# Side-chain swaps in a minibinder against a cyanobacterial GATA-type domain protein

The starting design was a helical minibinder of 86 residues, modelled with its third and fourth helices against a GATA-type domain-containing protein from Cyanobacteriota.

Target sequence, possibly one domain of the protein: MLVILQNEQLLSTEKVCNGCLMANHGGTPRWQKGKLGCGQCLGKSGQNQPMIYQCQMGFHLVNIE

Starting design: SRERVYRRILEEVLSRYSESIRRIVRRIVRELLRRLRRRGLLISRRIFRSLVRVMLIALEQGIFSSSNAEIAIRNVVNLIADEQNN

The two are predicted to dock like this:
């Protein structure tokens, strides 16, 4: 699932995405098969690092499956 | 004017927030409306309220920075531009 990466902290998207018209109706990031519909991929920060995404509100997101 | 309508909506939403948060959101909204005016673009009340709500939630959590503001403004303006050109 996607979480916000901010200042070395992992934070829930629940409150922010709940108010966002670009999110799913249930208030979650529009995330399907590694594609973020409400943002874009920024790439990896390193070879064994997760993909970093950025939503339209400028939050960095990571998938912590 | 349309800007007066949006400022009225904004002040109603902001009425229960701290002055520091109000000041930040007013600055961001002023810049958003300025960029929209330059490009002859119109924002709906629904999109405006949603953007303001998201900013307020993130500001209360302490996770909304000036870089978030710039990115959000740019993306909303571009989204509106794309929709109105289709």
């Amino acid at each position: 699932m996607l979480v916000i990466l901010q200042n070395e902290q992992l934070l829930s998207t629940e409150k922010v995405c709940n108010g966002c018209l670009m999110a799913n109706h249930g208030g979650t990031p529009r995330w399907q098969k590694g594609k973020l519909g409400c943002g874009q991929c920024l790439g990896k920060s390193g070879q064994n690092q997760p993909m970093i995404y950025q939503c339209q509100m400028g939050f960095h997101l990571v998938n912590i499956e | 004017s349309r800007e007066r309508v949006y400022r009225r909506i904004l002040e109603e939403v902001l009425s229960r927030y701290s002055e520091s948060i109000r000041r930040i959101v007013r600055r961001i909204v002023r810049e958003l409306l300025r960029r929209l005016r330059r490009r002859g673009l119109l924002i709906s009340r629904r999109i405006f309220r949603s953007l303001v709500r998201v900013m307020l939630i993130a500001l209360e959590q302490g996770i909304f920075s000036s870089s978030n503001a710039e990115i959000a403004i740019r993306n909303v303006v571009n989204l509106i531009a794309d929709e109105q050109n289709n």

The structures and binding changes described here were all computed, and none was measured at the bench.

Binder helix 3 ran across target K15, V16 and the G19 to L21 stretch, and also reached target M57 and F59. The following loop met target Q6, M57 and F59, while helix 4 lay along target Q56 to G58. Binder S50, N68 and N75 made hydrogen bonds to the target's backbone. Each mutant was compared with the parent sequence, meaning the best design up to that point, and all swap positions refer to the binder.

## S to T at position 50

As far as predicted binding went, S to T at position 50 was strongly detrimental. Binder S50, on helix 3, had hydrogen-bonded to the backbone of target G19 and L21, and the mutant could not be placed reliably. Threonine keeps the hydroxyl, so its extra methyl may have lacked room so close to the target's main chain.

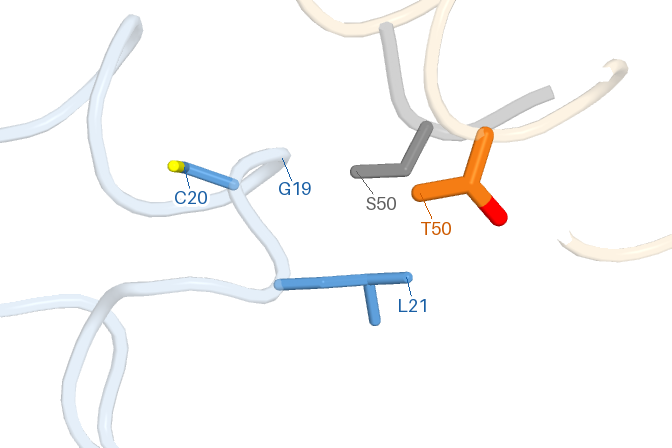
S to T at position 50, overlaid on the parent's pose, with the old side chain gray, the new one orange and target G19, C20 and L21 blue. Each close-up shows one of several predicted models, with close polar atoms joined by dashes; only those that persist from model to model count as bonds in the text.

## N to Q at position 68

Checked in silico, N to Q at position 68 looked like a downgrade. Binder N68, on helix 4, had hydrogen-bonded to the backbone of target M57 and G58. Glutamine carries the same amide one carbon farther out, which perhaps fitted poorly in this sequence, though the modelled complex was too uncertain to tell.

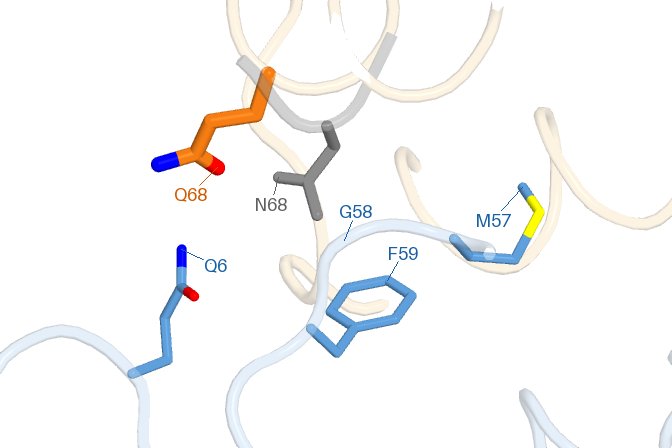
N to Q at position 68, overlaid on the parent's pose beside target Q6, M57, G58 and F59.

## I to F at position 71

Carrying I to F at position 71, the binder was predicted to be weaker than the parent sequence. Binder I71, on helix 4, had rested against target G58, and the mutant had no dependable placement. Contact with a glycine brings a side chain close to the backbone, where a ring may have been awkward to accommodate.

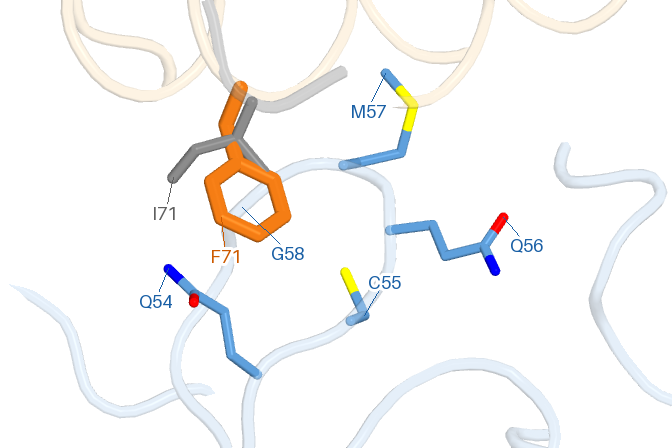
I to F at position 71, with target Q54 through G58.

## N to Y at position 75

For computed binding, N to Y at position 75 was very harmful. Binder N75, farther along helix 4, had lain against target Q56 and hydrogen-bonded to its backbone. The mutant's docking was uncertain, plausibly because a bulky tyrosine could not reproduce the small amide's short-range bond.

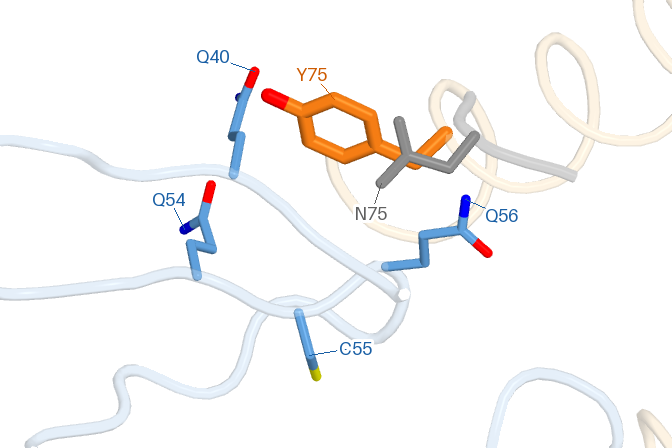
N to Y at position 75, overlaid on the parent's pose near target Q40, Q54, C55 and Q56.

## L to K at position 51

In silico, L to K at position 51 looked like an upgrade. Binder L51, on helix 3, had leaned on target M57, whereas the lysine only grazed target M22, Q56 and M57. Elsewhere, binder I63 gained a backbone hydrogen bond to target Q6, and binder I71 reached target Q54. The benefit may therefore have come from a small resettling of the interface. This mutant became the parent sequence.

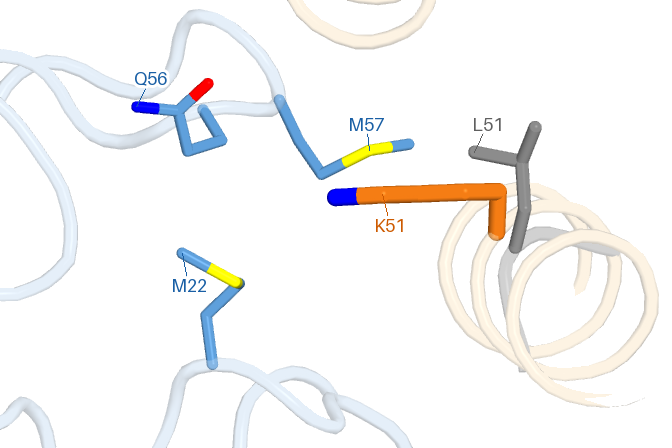
L to K at position 51, with target M22, Q56 and M57.

## V to T at position 54

With V to T at position 54, the binder was expected to be far weaker than its parent. Binder V54 had sat centrally on helix 3, against target G19, C20 and M57, and no convincing complex emerged after the swap. Threonine has nearly valine's shape, which suggests that the cost lay in burying a hydroxyl in a largely nonpolar patch.

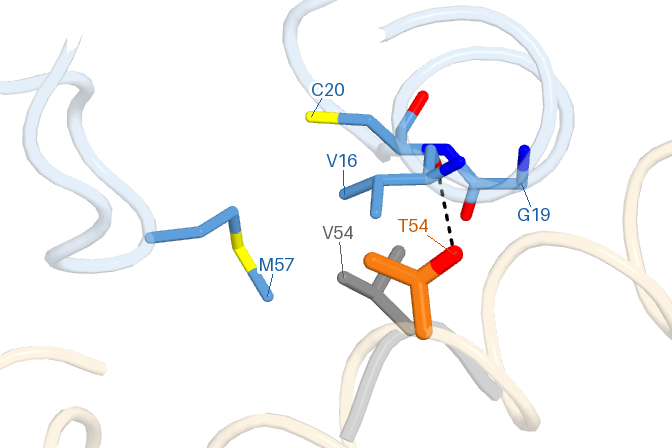
V to T at position 54, with target V16, G19, C20 and M57.

## L to R at position 42, Q to N at 61 and N to Q at 68

Together, L to R at position 42, Q to N at 61 and N to Q at 68 were highly detrimental to predicted binding. Binder L42, in a loop, had made no consistent target contact, Q61 had touched target K15, and binder N68 had held the target's backbone. The mutant's placement was unresolved. The swap at 68 had already hurt alone, but the blame here could not be divided.

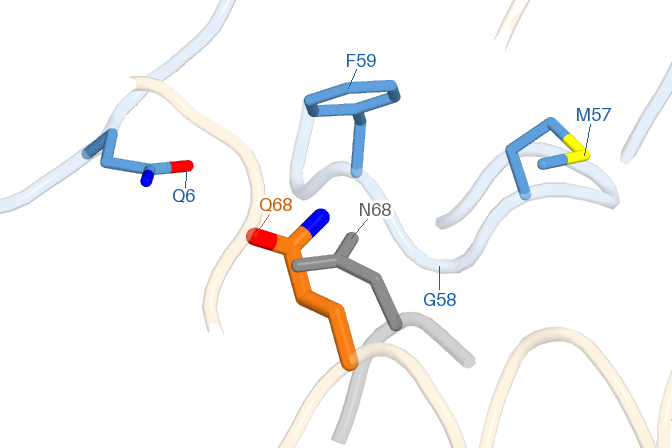
N to Q at position 68 in the triple mutant, with target Q6, M57, G58 and F59.

## I to G at position 47, F to Y at 64 and L to M at 79

Checked computationally, I to G at position 47, F to Y at 64 and L to M at 79 looked like a major downgrade. Binder I47 had brushed target L21, loop residue F64 had contacted target M57, and binder L79 had lacked a regular partner. No trustworthy pose remained. Glycine may have loosened helix 3, although none of these swaps was isolated.

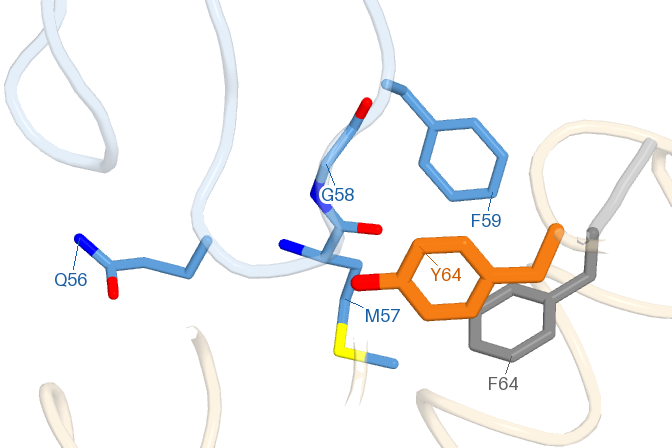
F to Y at position 64, overlaid on the parent's pose beside target Q56 through F59.

## I to V at position 71

Carrying I to V at position 71, the binder was modelled as much weaker than the parent sequence. Binder I71 had by now spanned target Q54 and G58, and the mutant did not dock convincingly. Since the larger phenylalanine had also lost ground, isoleucine's size and shape seemed well matched to this spot.

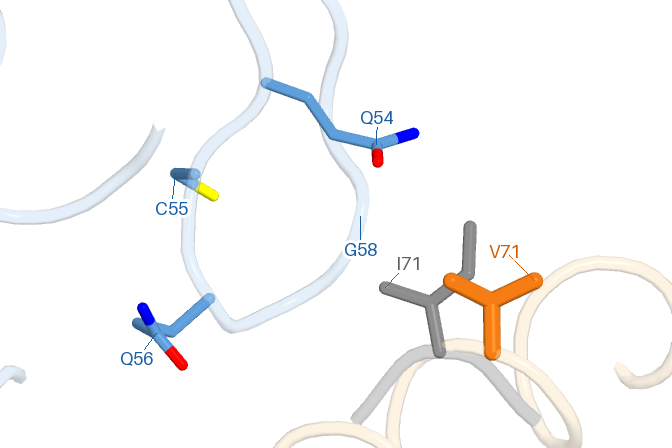
I to V at position 71, overlaid on the parent's pose near target Q54, C55, Q56 and G58.

## V to R at position 5, Q to N at 61 and F to Y at 64

As far as expected binding went, V to R at position 5, Q to N at 61 and F to Y at 64 were severely detrimental. Binder V5, on helix 1, had no stable target contact, while binder Q61 and F64 had met target K15 and M57, respectively. The new arrangement was uncertain. Both mutants with the shorter amide at 61 fared badly, but each carried other swaps.

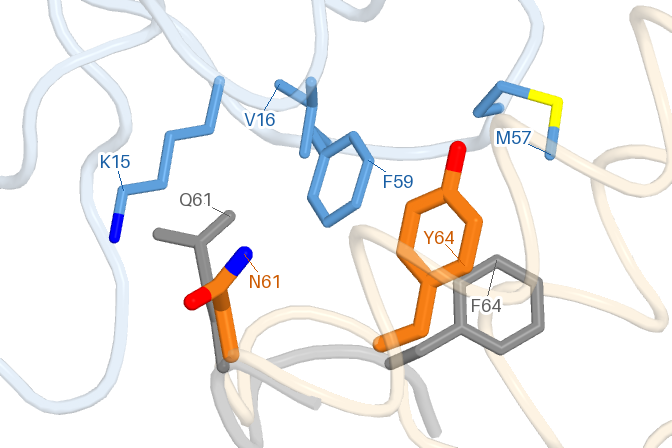
F to Y at position 64 and Q to N at 61, overlaid on the parent's pose with target K15, V16, M57 and F59.

## N to Q at position 68, alongside K51

In silico, N to Q at position 68 looked like a steep downgrade from the parent carrying K51. Binder N68 had still bonded to the backbone of target M57 and G58, and glutamine again left the docking in doubt. Lysine at 51 evidently did not help accommodate the longer amide.

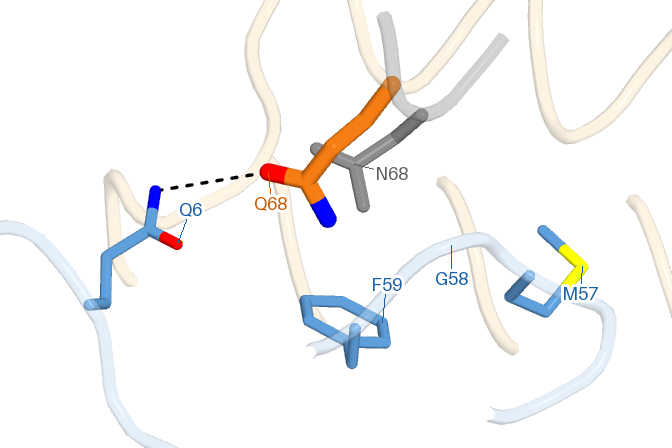
N to Q at position 68, with target Q6, M57, G58 and F59.

## K to F at position 51, F to Y at 64 and N to Q at 68

Carrying K to F at position 51, F to Y at 64 and N to Q at 68, the binder was predicted to be far stronger than its parent. Binder Q68 kept the backbone hydrogen bond to target M57, gave up the one to G58, and lay against target G58 and F59. Neither binder F51 nor Y64 held a steady target contact, although both predecessors had touched target M57. Binder I47 settled onto target L21, and binder V54 exchanged target G19 for F59.

Glutamine had hurt twice alone, so its effect apparently depended on its companions. The new aromatics might have adjusted how the helices sat, but the contacts did not establish that, and no single swap could take the credit. All three were carried forward.

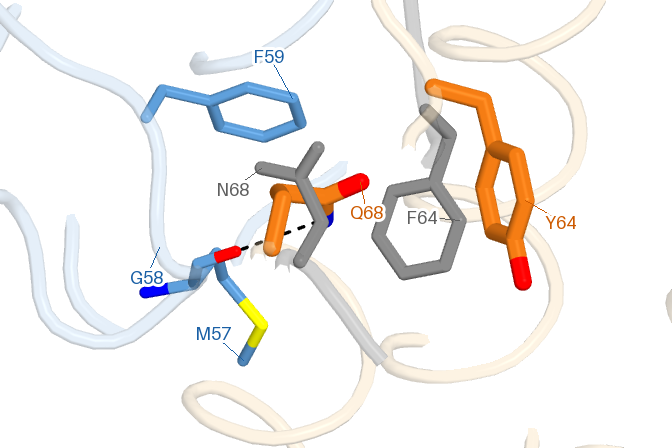
N to Q at position 68 and F to Y at 64, with target M57, G58 and F59.

## I to M at position 47

For predicted binding, I to M at position 47 was beneficial. Binder I47 had contacted target L21, and methionine kept that contact while adding target M22. Its longer, flexible chain probably covered this hydrophobic loop more fully. The swap joined the parent sequence.

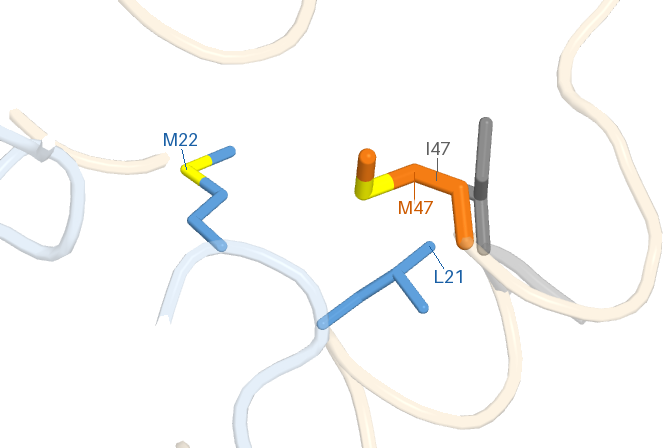
I to M at position 47, with target L21 and M22.

## V to A at position 54

Checked in silico, V to A at position 54 looked like a large downgrade. Binder V54 had nestled among target C20, M57 and F59, but alanine reached only M57. A new contact between binder L79 and target M22 did not compensate. Taken with the threonine result, this suggested a need for both bulk and nonpolar character.

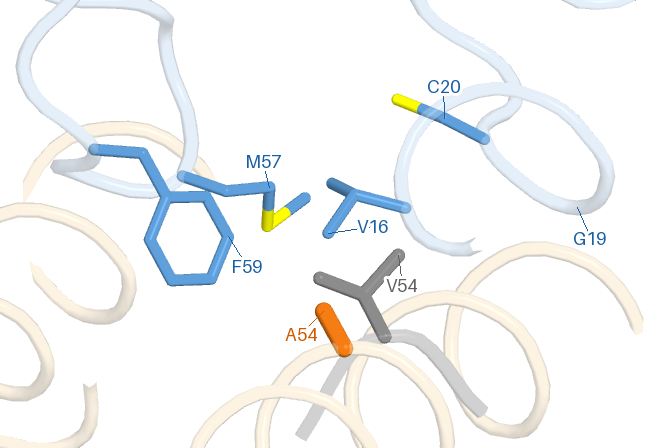
V to A at position 54, with target V16, G19, C20, M57 and F59.

## F to M at position 51

With F to M at position 51, the binder was computed to be much weaker than the parent sequence. In that parent, binder F51 had come to rest on target M57, whereas the mutant could not be positioned with confidence. The rigid ring may have supported this version of the interface. Hydrophobicity alone was no explanation, since lysine had earlier beaten leucine here.

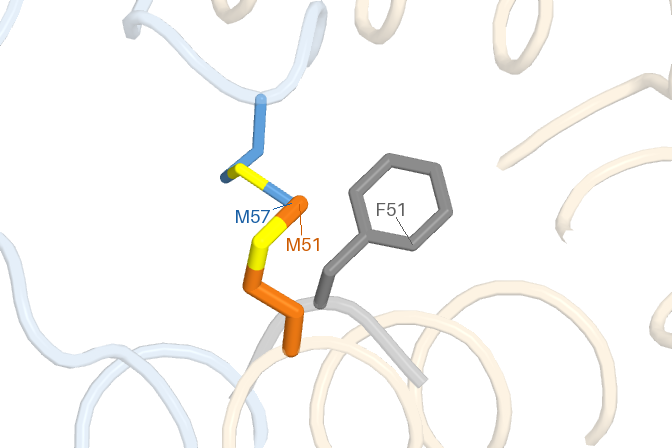
F to M at position 51, overlaid on the parent's pose beside target M57.

## I to Q at position 57

As far as modelled binding went, I to Q at position 57 was detrimental. On helix 3, glutamine kept the isoleucine's contacts with target K15 and V16 and added a hydrogen bond to the K15 backbone. Binder I63, however, lost target I4 and L11. That loss, perhaps with the cost of stripping water from an amide, seemed to outweigh the new bond.

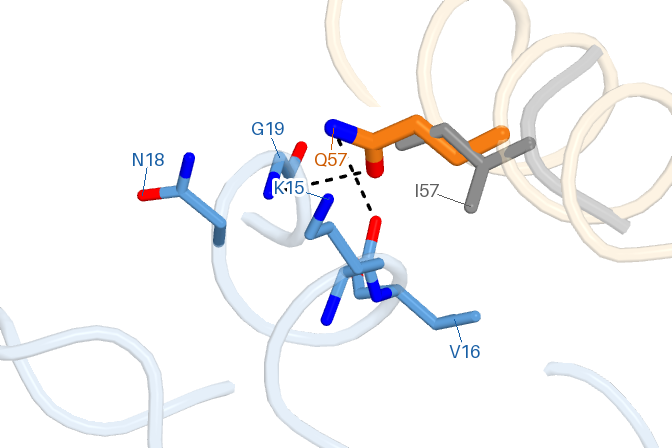
I to Q at position 57, with target K15, V16, N18 and G19.

## The best design and what the target favored

The best design overall: SRERVYRRILEEVLSRYSESIRRIVRRIVRELLRRLRRRGLLISRRMFRSFVRVMLIALEQGIYSSSQAEIAIRNVVNLIADEQNN

It differed from the start by I to M at position 47, L to F at 51, F to Y at 64 and N to Q at 68. Its predicted binding was far better, and its interface was modelled with confidence.

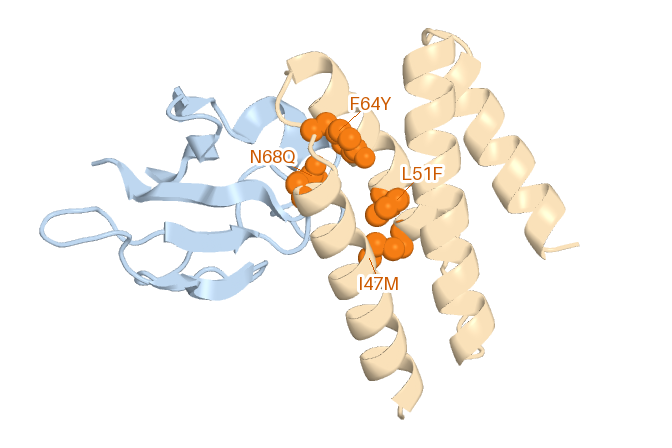
The whole final complex, with the target pale blue, the binder pale orange and the side chains that differ from the start as orange spheres.

The predictions favored a largely nonpolar face on binder helix 3: methionine at 47 for target L21 and M22, valine at 54 among target C20, M57 and F59, and isoleucine at 57 beside target K15 and V16. Binder I71 suited target Q54 and G58, and binder I63, never varied, covered target I4, Q6, L11 and F59.

They also favored compact polar side chains against the target's backbone, with binder S50 at target G19 and L21 and binder N75 at target Q56. An amide at binder position 68 held the backbone of target M57, but glutamine came out ahead only in the company of binder F51 and Y64, so those three were best treated as a set.

The swaps to avoid, by these predictions, were branching at 50, a smaller or polar residue at 54, glutamine at 57, a smaller or larger one at 71, a bulky ring at 75, and methionine in place of the ring at 51.